# Designing a Nanobody Against a DUF3558 Domain: One Side Chain at a Time

A methionine on a surface loop is the most distinctive residue of this site. It is greasy and flexible, and it touches two different loops of the binder. The target is a DUF3558 domain-containing protein from Pseudonocardiaceae, and the binder is a nanobody, numbered sequentially along its chain. No structure or outcome here was measured: each effect on binding is a computed judgment, drawn from how a structure prediction model rated the interface.

Target sequence: MDGRLRRTAPLAALVAGVFLLSACGGGDAASEETSKRLPEGNDACELLEQGAAATALGVSDVEVTPSGFQCDFRAVDGFAGANVIRGQAMDAMATGEEVDLEGTPGTRLEGAGESSCGVGVTLDPDDEAQQFAVIANSDTSDDAKDPCTLSDDVAQAVLNGLPE

Starting nanobody: EVQLVESGGGLVQPGGSLRLSCAASGGTYDLRHVGWFRQAPGKEREFVAAINRELGITAYADSVKGRFTISADNSKNTAYLQMNSLKPEDTAVYYCAKMSGFRFDDWGQGTLVTVSS

This is the structural model for those sequences.
């Protein structure tokens, strides 16, 4: 999200000097690149270890429920949890808002209500299998963690565990 | 509780078309995010298409882009998959599913599509 783009007055009522693009070759060449890859296959539970999921959710332990391209991680005590989904099944839930996962770009996903939120991560735009999503929900208490923070923390935990 | 029932499968020649339907019944109709998946013999279930009814956004697997179109009719509690230019590799059992809370948990029984000359 960039709300600062037109700070500069387009005052370039400048003299001619603007002819050449002076657009130095570095302007938009700094594309963010990741070498991380999801392991082959379709098993979502391979993407996140039980202990890393519990840490990311801020809970003491989770129950892991495998379901092929999806893997559910649920607090054993409380209601917080996250579902990790391989592939593009969640692409239609993208809101268009960008998310930054410590330098890895992500996309905000619509959750299933006020206590849920998601994030999608594309590791290789040319390989539809090289993407995953996280949908997380929080507890309903007043001090419950923000569900978008939960989804982003779980996605970060997935990224941190991936080989280069 | 919602029940999903697929229909519209059958035998069709290569290059032909079929329209699959996914009707939802029972309970509150909440198909904000509906997807179609397919499973060929001996293969894992794979994603085909999805629609977000609130945002109007669709997503398609690369293998079906330009040939398949997902849509929904809220007045009939039904989602559709229009399949054009069918190829033998599209032969599979097609399933619809909806996201129940945080994952795809509600699946239909499947409808068989066979593309063969």
């Amino acid at each position: 999200m960039d709300g600062r783009l037109r700070r500069t007055a387009p005052l370039a009522a400048l003299v001619a000097g603007v002819f050449l693009l002076s657009a130095c070759g570095g302007g938009d060449a700094a594309s963010e690149e990741t070498s991380k890859r999801l392991p082959e296959g379709n098993d979502a539970c391979e993407l996140l270890e039980q202990g890393a999921a519990a840490t990311a959710l801020g809970v003491s332990d989770v129950e892991v429920t495998p379901s092929g391209f999806q893997c559910d991680f649920r607090a054993v005590d409380g209601f917080a949890g996250a579902n990790v989904i391989r592939g593009q099944a969640m692409d239609a839930m993208a809101t268009g808002e960008e998310v930054d996962l410590e330098g890895t770009p992500g996309t905000r996903l619509e959750g299933a209500g006020e206590s849920s939120c998601g994030v999608g991560v594309t590791l290789d735009p040319d390989d539809e299998a090289q993407q995953f999503a996280v949908i997380a929900n929080s507890d309903t208490s007043d001090d419950a963690k923000d569900p978008c923070t939960l989804s982003d923390d779980v996605a970060q935990a997935v990224l941190n565990g991936l080989p280069e | 509780e919602v029940q999903l029932v697929e229909s519209g499968g059958g035998l069709v020649q290569p290059g032909g078309s079929l329209r699959l339907s996914c009707a939802a019944s029972g309970g509150t109709y909440d198909l904000r995010h509906v997807g179609w998946f397919r499973q060929a013999p001996g293969k894992e279930r794979e994603f085909v298409a999805a629609i977000n009814r609130e945002l109007g956004i669709t997503a398609y697997a690369d293998s079906v882009k330009g040939r398949f179109t997902i849509s929904a009719d809220n007045s009939k509690n039904t989602a559709y998959l229009q399949m054009n230019s069918l190829k033998p590799e599209d032969t599979a059992v097609y399933y619809c599913a909806k996201m129940s809370g945080f994952r795809f948990d509600d699946w239909g029984q499947g409808t068989l599509v066979t593309v063969s000359s």

That methionine is target Met90. Near it lie target Met93 and Ala92 on a helix, and Ala112 and the acidic Glu110 on loops. A second region offers target Phe69, Gln70 and the acidic Asp72. In the starting model, binder CDR1 and CDR2 covered the helix side, while CDR3 reached from Met90 across to Asp72. Every mutant below was compared with the parent, meaning the best design so far.

## N52D/R103L

The first mutant changed one residue in CDR2 and one in CDR3. Binder Asn52 had hydrogen-bonded to target Glu110 and to the backbone of Ala92, and had packed against Ala92 and Met93. Binder Arg103 had formed a salt bridge with target Asp72. Predicted affinity decreased greatly, and the parent stayed. The model found no reliable placement, so no new contacts could be read. Both substitutions removed plausible partners for target acids, which may be why, but the two effects cannot be separated.

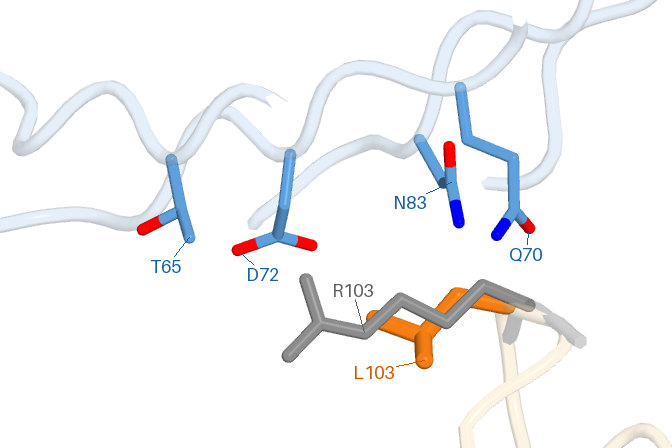
R103L, with the old side chain in gray, the new one in orange, and target Thr65, Gln70, Asp72 and Asn83 in blue. The close-ups each come from a single predicted structure, whose polar contacts are dashed; the discussion ignores those that don't recur across predictions.

## I57M/F102Y/R103H

Here CDR2 Ile57, which had packed on target Ala92, became Met. In CDR3, Phe102 had packed on target Arg74, Ile135 and Asn137, with its backbone hydrogen-bonded to Asn83; it became Tyr. Arg103, the partner of target Asp72, became His. The modelled interaction got much weaker, and the parent was kept. Again the binder had no dependable position. Histidine is a less certain positive charge than arginine, a possible factor among three changes.

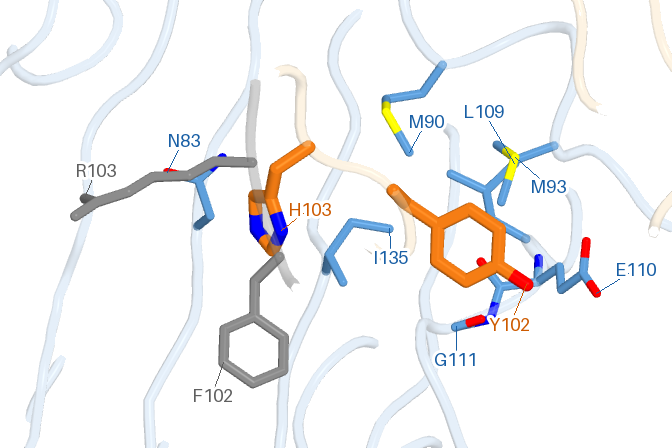
F102Y and R103H laid onto the parent's pose, with target Asn83, Met90, Met93, Leu109, Glu110, Gly111 and Ile135.

## E54H/L55Y

Two neighbors in CDR2 were replaced. Binder Glu54 had sat close to target Glu110, a pairing of like charges, and Leu55 had made only marginal contact with the helix side. Predicted affinity decreased, though less drastically than in the mutants before, and the parent stood. His54 made no lasting contact, while Tyr55 packed on target Glu110. On paper this looks like relief of a charge clash plus a new contact, so the contacts do not explain the loss.

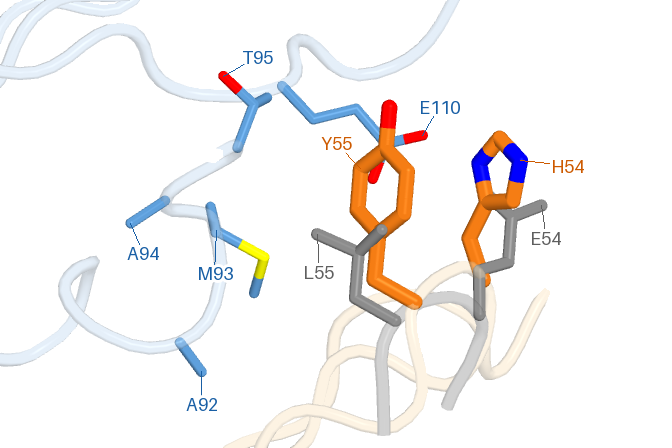
L55Y and E54H beside target Ala92, Met93, Ala94, Thr95 and Glu110.

## A59G/R103H/F104I

This mutant trimmed CDR2 Ala59, which had packed on target Asp91 and Ala92, to Gly. It also repeated R103H and changed CDR3 Phe104 to Ile. Phe104 had packed on target Phe69, Gln70 and Ala89, its backbone hydrogen-bonded to Gln70. The modelled interaction became far weaker, and the parent was retained. The model could not settle the complex. Ile lacks the aromatic ring of Phe, which may have mattered, but any of the three could be responsible.

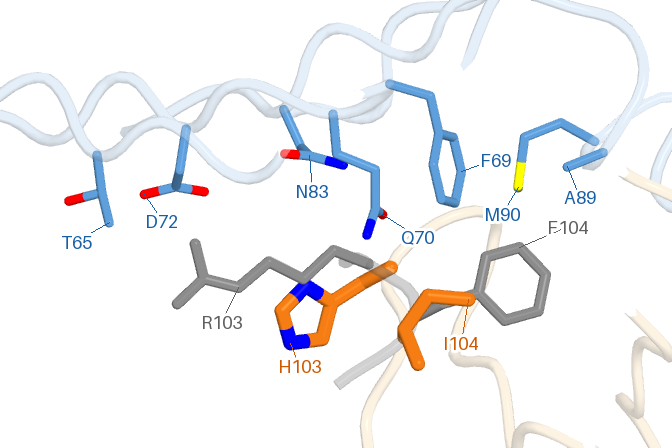
F104I and R103H laid onto the parent's pose, with target Thr65, Phe69, Gln70, Asp72, Asn83, Ala89 and Met90.

## M99L

A single substitution in CDR3 exchanged one greasy side chain for another. Binder Met99 had packed on target Met90. Predicted affinity was about unchanged, so the parent was not replaced. Leu99 packed on target Met90, Met93 and Ala112, a broader set of contacts that brought no clear predicted gain. The likeness of the two side chains probably accounts for the small effect.

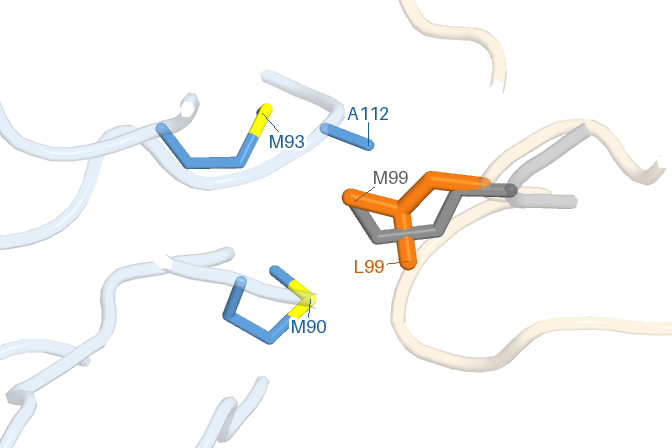
M99L beside target Met90, Met93 and Ala112.

## H33F/I57K

One substitution fell in CDR1 and one in CDR2. Binder His33 had packed on target Met90 and Met93, and Ile57 on target Ala92. Predicted affinity increased, and both substitutions were carried into a new parent. Phe33 kept the two methionines and added Ala92. Lys57 still packed on Ala92, reached Ala94, and hydrogen-bonded to the backbone of Ala94. A greasier residue facing the methionines may have helped, as may the new hydrogen bond; the pair does not reveal the share of each.

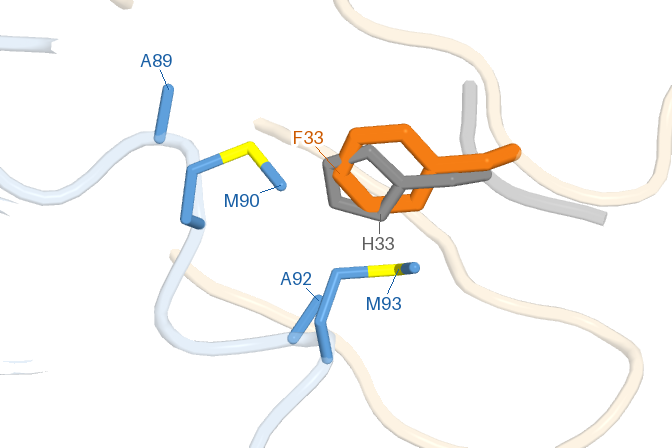
H33F beside target Ala89, Met90, Ala92 and Met93.

## N52Y/F102L/F104I

Three contact residues changed together. Binder Asn52 held the Ala92 backbone and packed on target Ala92 and Met93. Phe102 packed on Arg74, Ile135 and Asn137, and Phe104 on Phe69, Gln70, Ala89 and Met90. The modelled interaction got much weaker, and the parent remained. No trustworthy placement emerged. Tyr52 is far bulkier than Asn, and both CDR3 positions lost an aromatic ring; either change could have contributed.

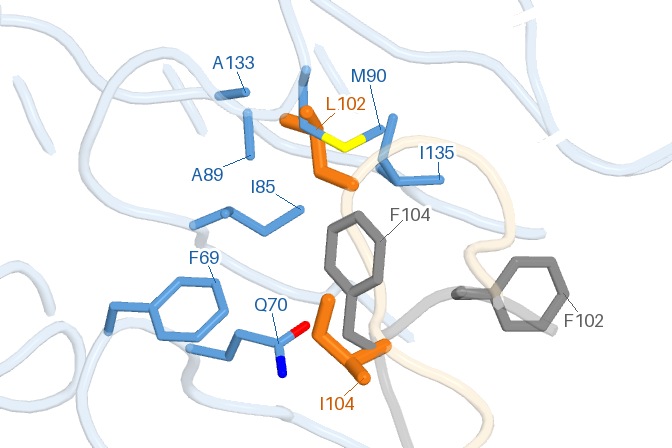
F102L and F104I laid onto the parent's pose, with target Phe69, Gln70, Ile85, Ala89, Met90, Ala133 and Ile135.

## L55W/F104Q

Binder Leu55, now packed on target Met93 and Glu110, became Trp, while Phe104, packed on Phe69, Gln70, Ala89 and Met90, became Gln. Predicted affinity dropped sharply, leaving the parent in place. The pose was too uncertain to give contacts. Gln is polar where Phe had greasy neighbors, a reasonable suspect, although the larger residue at 55 cannot be excluded.

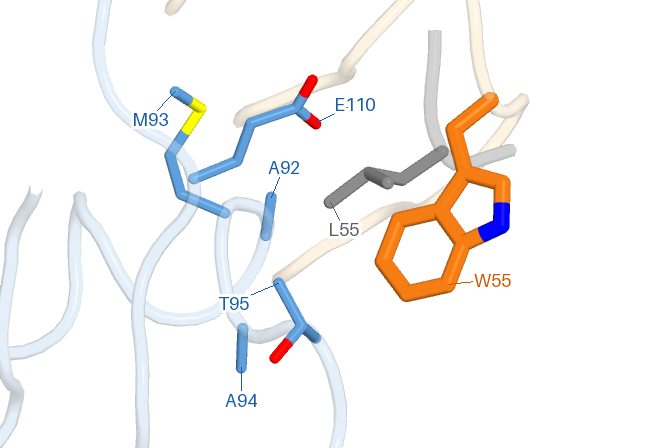
L55W laid onto the parent's pose, with target Ala92, Met93, Ala94, Thr95 and Glu110.

## F104D

This time position 104 changed alone, from Phe to Asp. The old side chain had packed on target Phe69, Gln70, Ala89 and Met90. The modelled interaction weakened greatly, and the parent held. Because nothing else was altered, the loss belongs to this substitution. The model lost its confident placement, probably because a small charged group is a poor substitute for an aromatic ring among largely greasy neighbors.

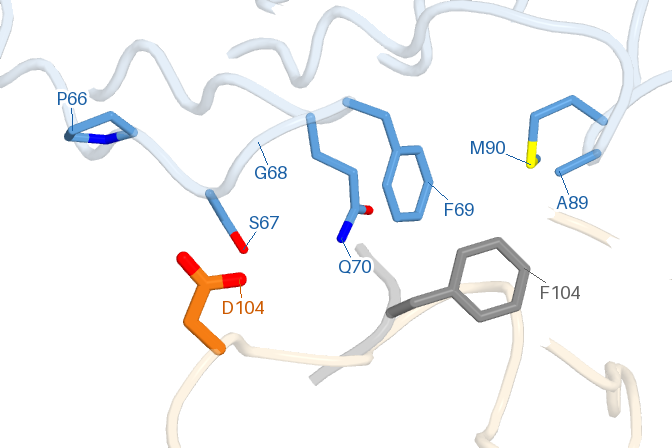
F104D laid onto the parent's pose, with target Pro66, Ser67, Gly68, Phe69, Gln70, Ala89 and Met90.

## F104W

The same position was changed alone again, now from Phe to the larger aromatic Trp, starting from the same contacts. The modelled interaction got stronger, and F104W entered the parent. Trp104 packed on target Phe69, Gln70 and Met90, kept its backbone hydrogen bond to Gln70, and gained a side-chain hydrogen bond to the backbone of Ala89. Elsewhere, Phe33 gained Ala112 and Lys57 lost its packing on Ala94. The larger ring and added hydrogen bond likely suited this spot.

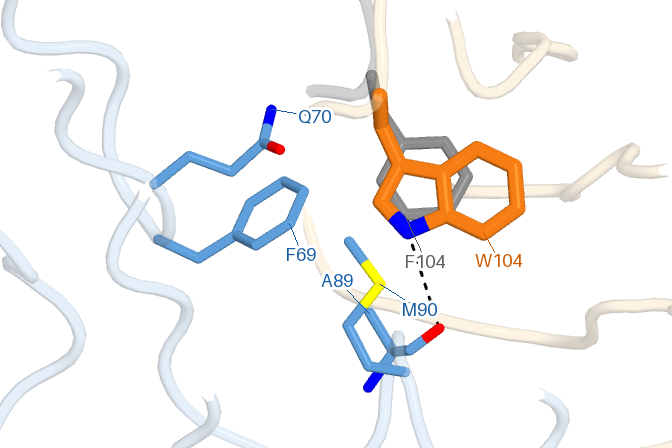
F104W beside target Phe69, Gln70, Ala89 and Met90.

## Y29P/M99L/G101N

CDR1 Tyr29 had no steady target contact, CDR3 Met99 packed on target Met90, and CDR3 Gly101 only grazed Ala112 and Ile135. Predicted affinity increased, and all three substitutions joined the parent. Leu99 again packed on Met90, Met93 and Ala112, while Pro29 and Asn101 made no steady contact. Elsewhere, Asn52 bonded to Glu110 and Arg103 formed a salt bridge with Asp72, whereas the Phe102 backbone lost its bond to Asn83. M99L alone had been neutral in the starting design, so the source of the gain remains open.

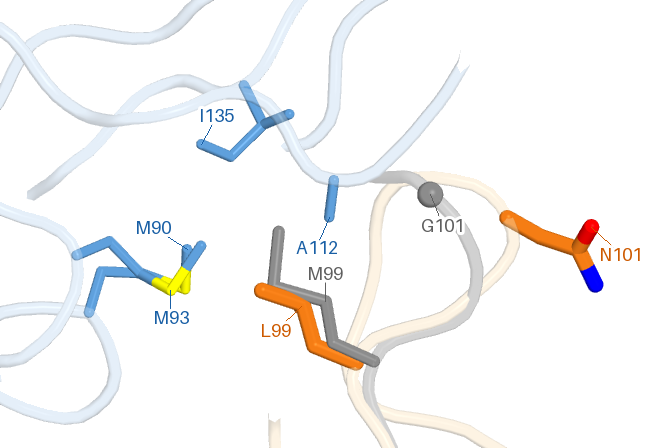
M99L and G101N beside target Met90, Met93, Ala112 and Ile135.

## F33W/R103N

Binder Phe33 packed on target Met93 and Glu110, and Arg103 held its salt bridge with Asp72. The mutant replaced them with Trp and Asn. Predicted affinity fell steeply, so the parent was unchanged. Trp33 packed on Met93 and Ala112 and hydrogen-bonded to Glu110, but Asn103 only brushed Gln70 and Asn83. The lost charge pair with Asp72 is the likelier cause, though the two substitutions were not tested apart.

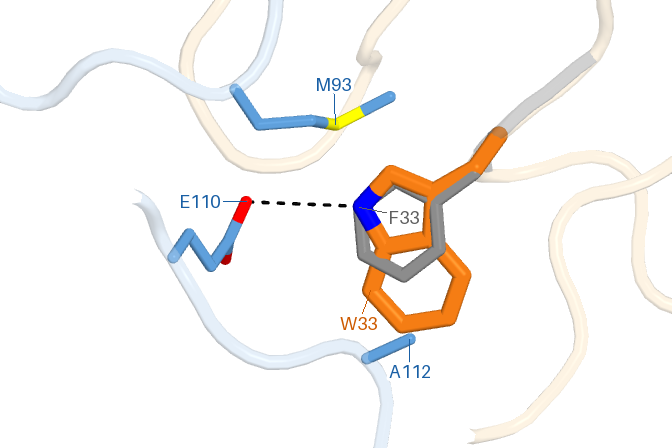
F33W beside target Met93, Glu110 and Ala112.

## F33L/N101D/F102R

Phe33 again started on target Met93 and Glu110, Asn101 had no steady contact, and Phe102 packed on Ser116 and Asn137. They became Leu, Asp and Arg. The modelled interaction came out about level, and the parent was kept. Leu33 packed on Met93 and Ala112, and the Asp101 backbone bonded with that of Ala112. Arg102 formed a salt bridge with Asp72, while Arg103 lost its own. One arginine may thus have stood in for the other.

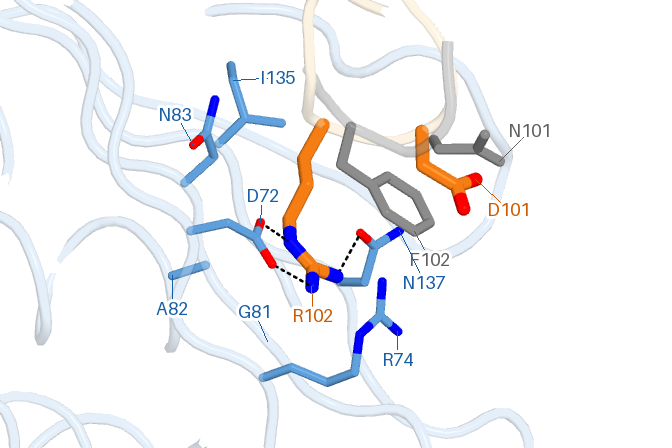
F102R and N101D beside target Asp72, Arg74, Gly81, Ala82, Asn83, Ile135 and Asn137.

## E54S/L99D

Glu54, close to the like-charged target Glu110, became Ser, and Leu99, packed on target Met90, Met93 and Ala112, became Asp. Predicted affinity decreased greatly, and the parent stayed. Ser54 hydrogen-bonded to Glu110, yet Asp99 made no steady contact, and Trp104 lost its bond to the Ala89 backbone. A charge placed among methionines probably outweighed the tidier pairing at 54.

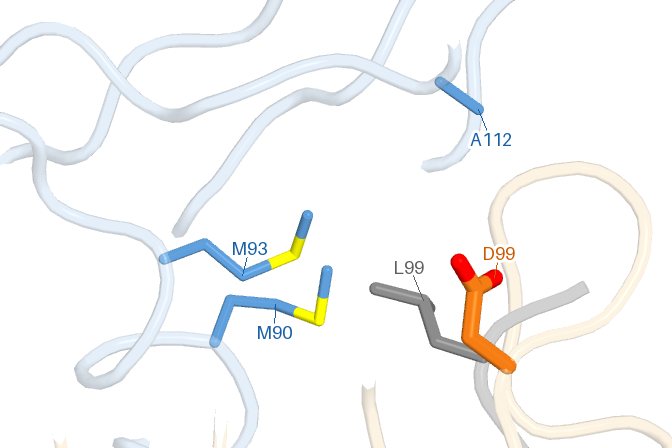
L99D beside target Met90, Met93 and Ala112.

## N52D/A59V/N101F

N52D returned, in a new background. Asn52 had bonded to Glu110 and the Ala92 backbone, Ala59 had packed on Asp91 and Ala92, and Asn101 had no steady contact. The modelled interaction was far weaker, and the parent remained. Asp52 scarcely met Ala92, Val59 kept both of its contacts, and Phe101 only skimmed Ile135. Asp52 brought a negative charge toward acidic Glu110, a plausible reason, though not an isolated one.

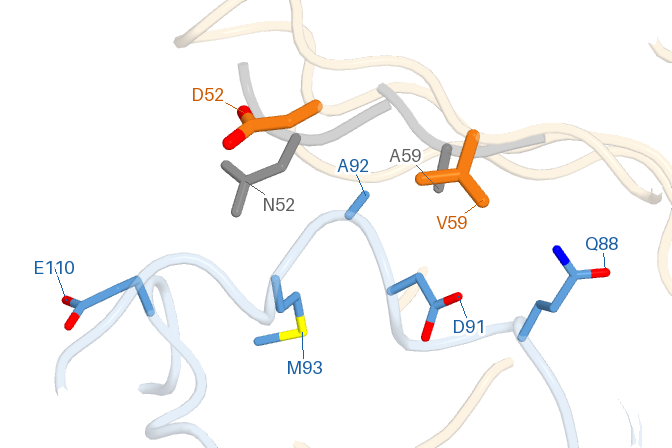
A59V and N52D beside target Gln88, Asp91, Ala92, Met93 and Glu110.

## F33H/L55H/A59Y

Phe33 and Leu55 both packed on target Met93 and Glu110, and Ala59 on Asp91 and Ala92. The first two became His and the third Tyr. Predicted affinity again decreased by a wide margin, and the parent was kept. His33 held no steady contact, His55 barely reached Ala94, and Tyr59 retained its neighbors. Losing greasy surface at 33 and 55 may explain the drop, but a bulkier residue at 59 could also have played a part.

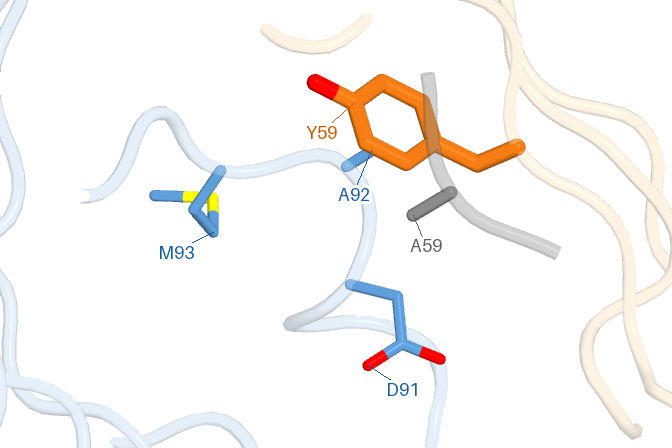
A59Y beside target Asp91, Ala92 and Met93.

The best design overall was therefore the parent that emerged from Y29P/M99L/G101N. It also carried H33F, I57K and F104W, and its modelled interaction was far stronger than that of the start.

Final nanobody: EVQLVESGGGLVQPGGSLRLSCAASGGTPDLRFVGWFRQAPGKEREFVAAINRELGKTAYADSVKGRFTISADNSKNTAYLQMNSLKPEDTAVYYCAKLSNFRWDDWGQGTLVTVSS

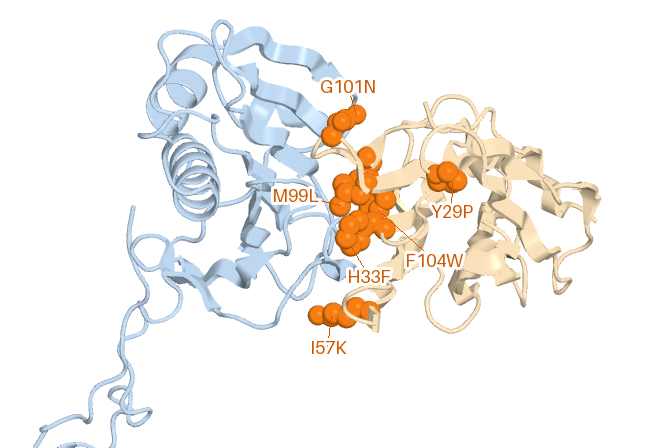
The whole final complex, with the target in pale blue, the binder in pale orange, and side chains that differ from the start as orange spheres.

## What this target wants from a binder

The clearest lesson sits at binder position 104, facing target Phe69, Gln70, Ala89 and Met90. The predictions favored a large aromatic there: Trp improved on Phe, and Asp failed, each tested alone. Ile and Gln also appeared only in mutants that fell, though always with other changes.

Around target Met90 and Met93, the predictions favored greasy side chains. At position 99, Met and Leu were nearly interchangeable, while Asp came with a large loss. At 33, Phe arrived with a gain and Leu with no clear change, both in combinations. Leu55 is best kept, since Tyr, Trp and His there all accompanied losses.

Polar and charged groups were favored where they had a partner. Asn52 suited target Glu110 and the Ala92 backbone; Asp and Tyr there came only with large losses. Lys57 could bond to the Ala94 backbone. Target Asp72 appeared to want an arginine, normally Arg103, and every mutant that removed Arg103 fell sharply, always alongside other edits.

Small Ala59 is a cautious choice, as Gly, Val and Tyr all appeared in weaker mutants. Position 54 is unresolved: Glu sits near the like-charged Glu110, yet neither His nor Ser came with a gain. Above all, the predictions advise against placing an acid near Glu110 at position 52 or among the greasy contacts of 99 and 104.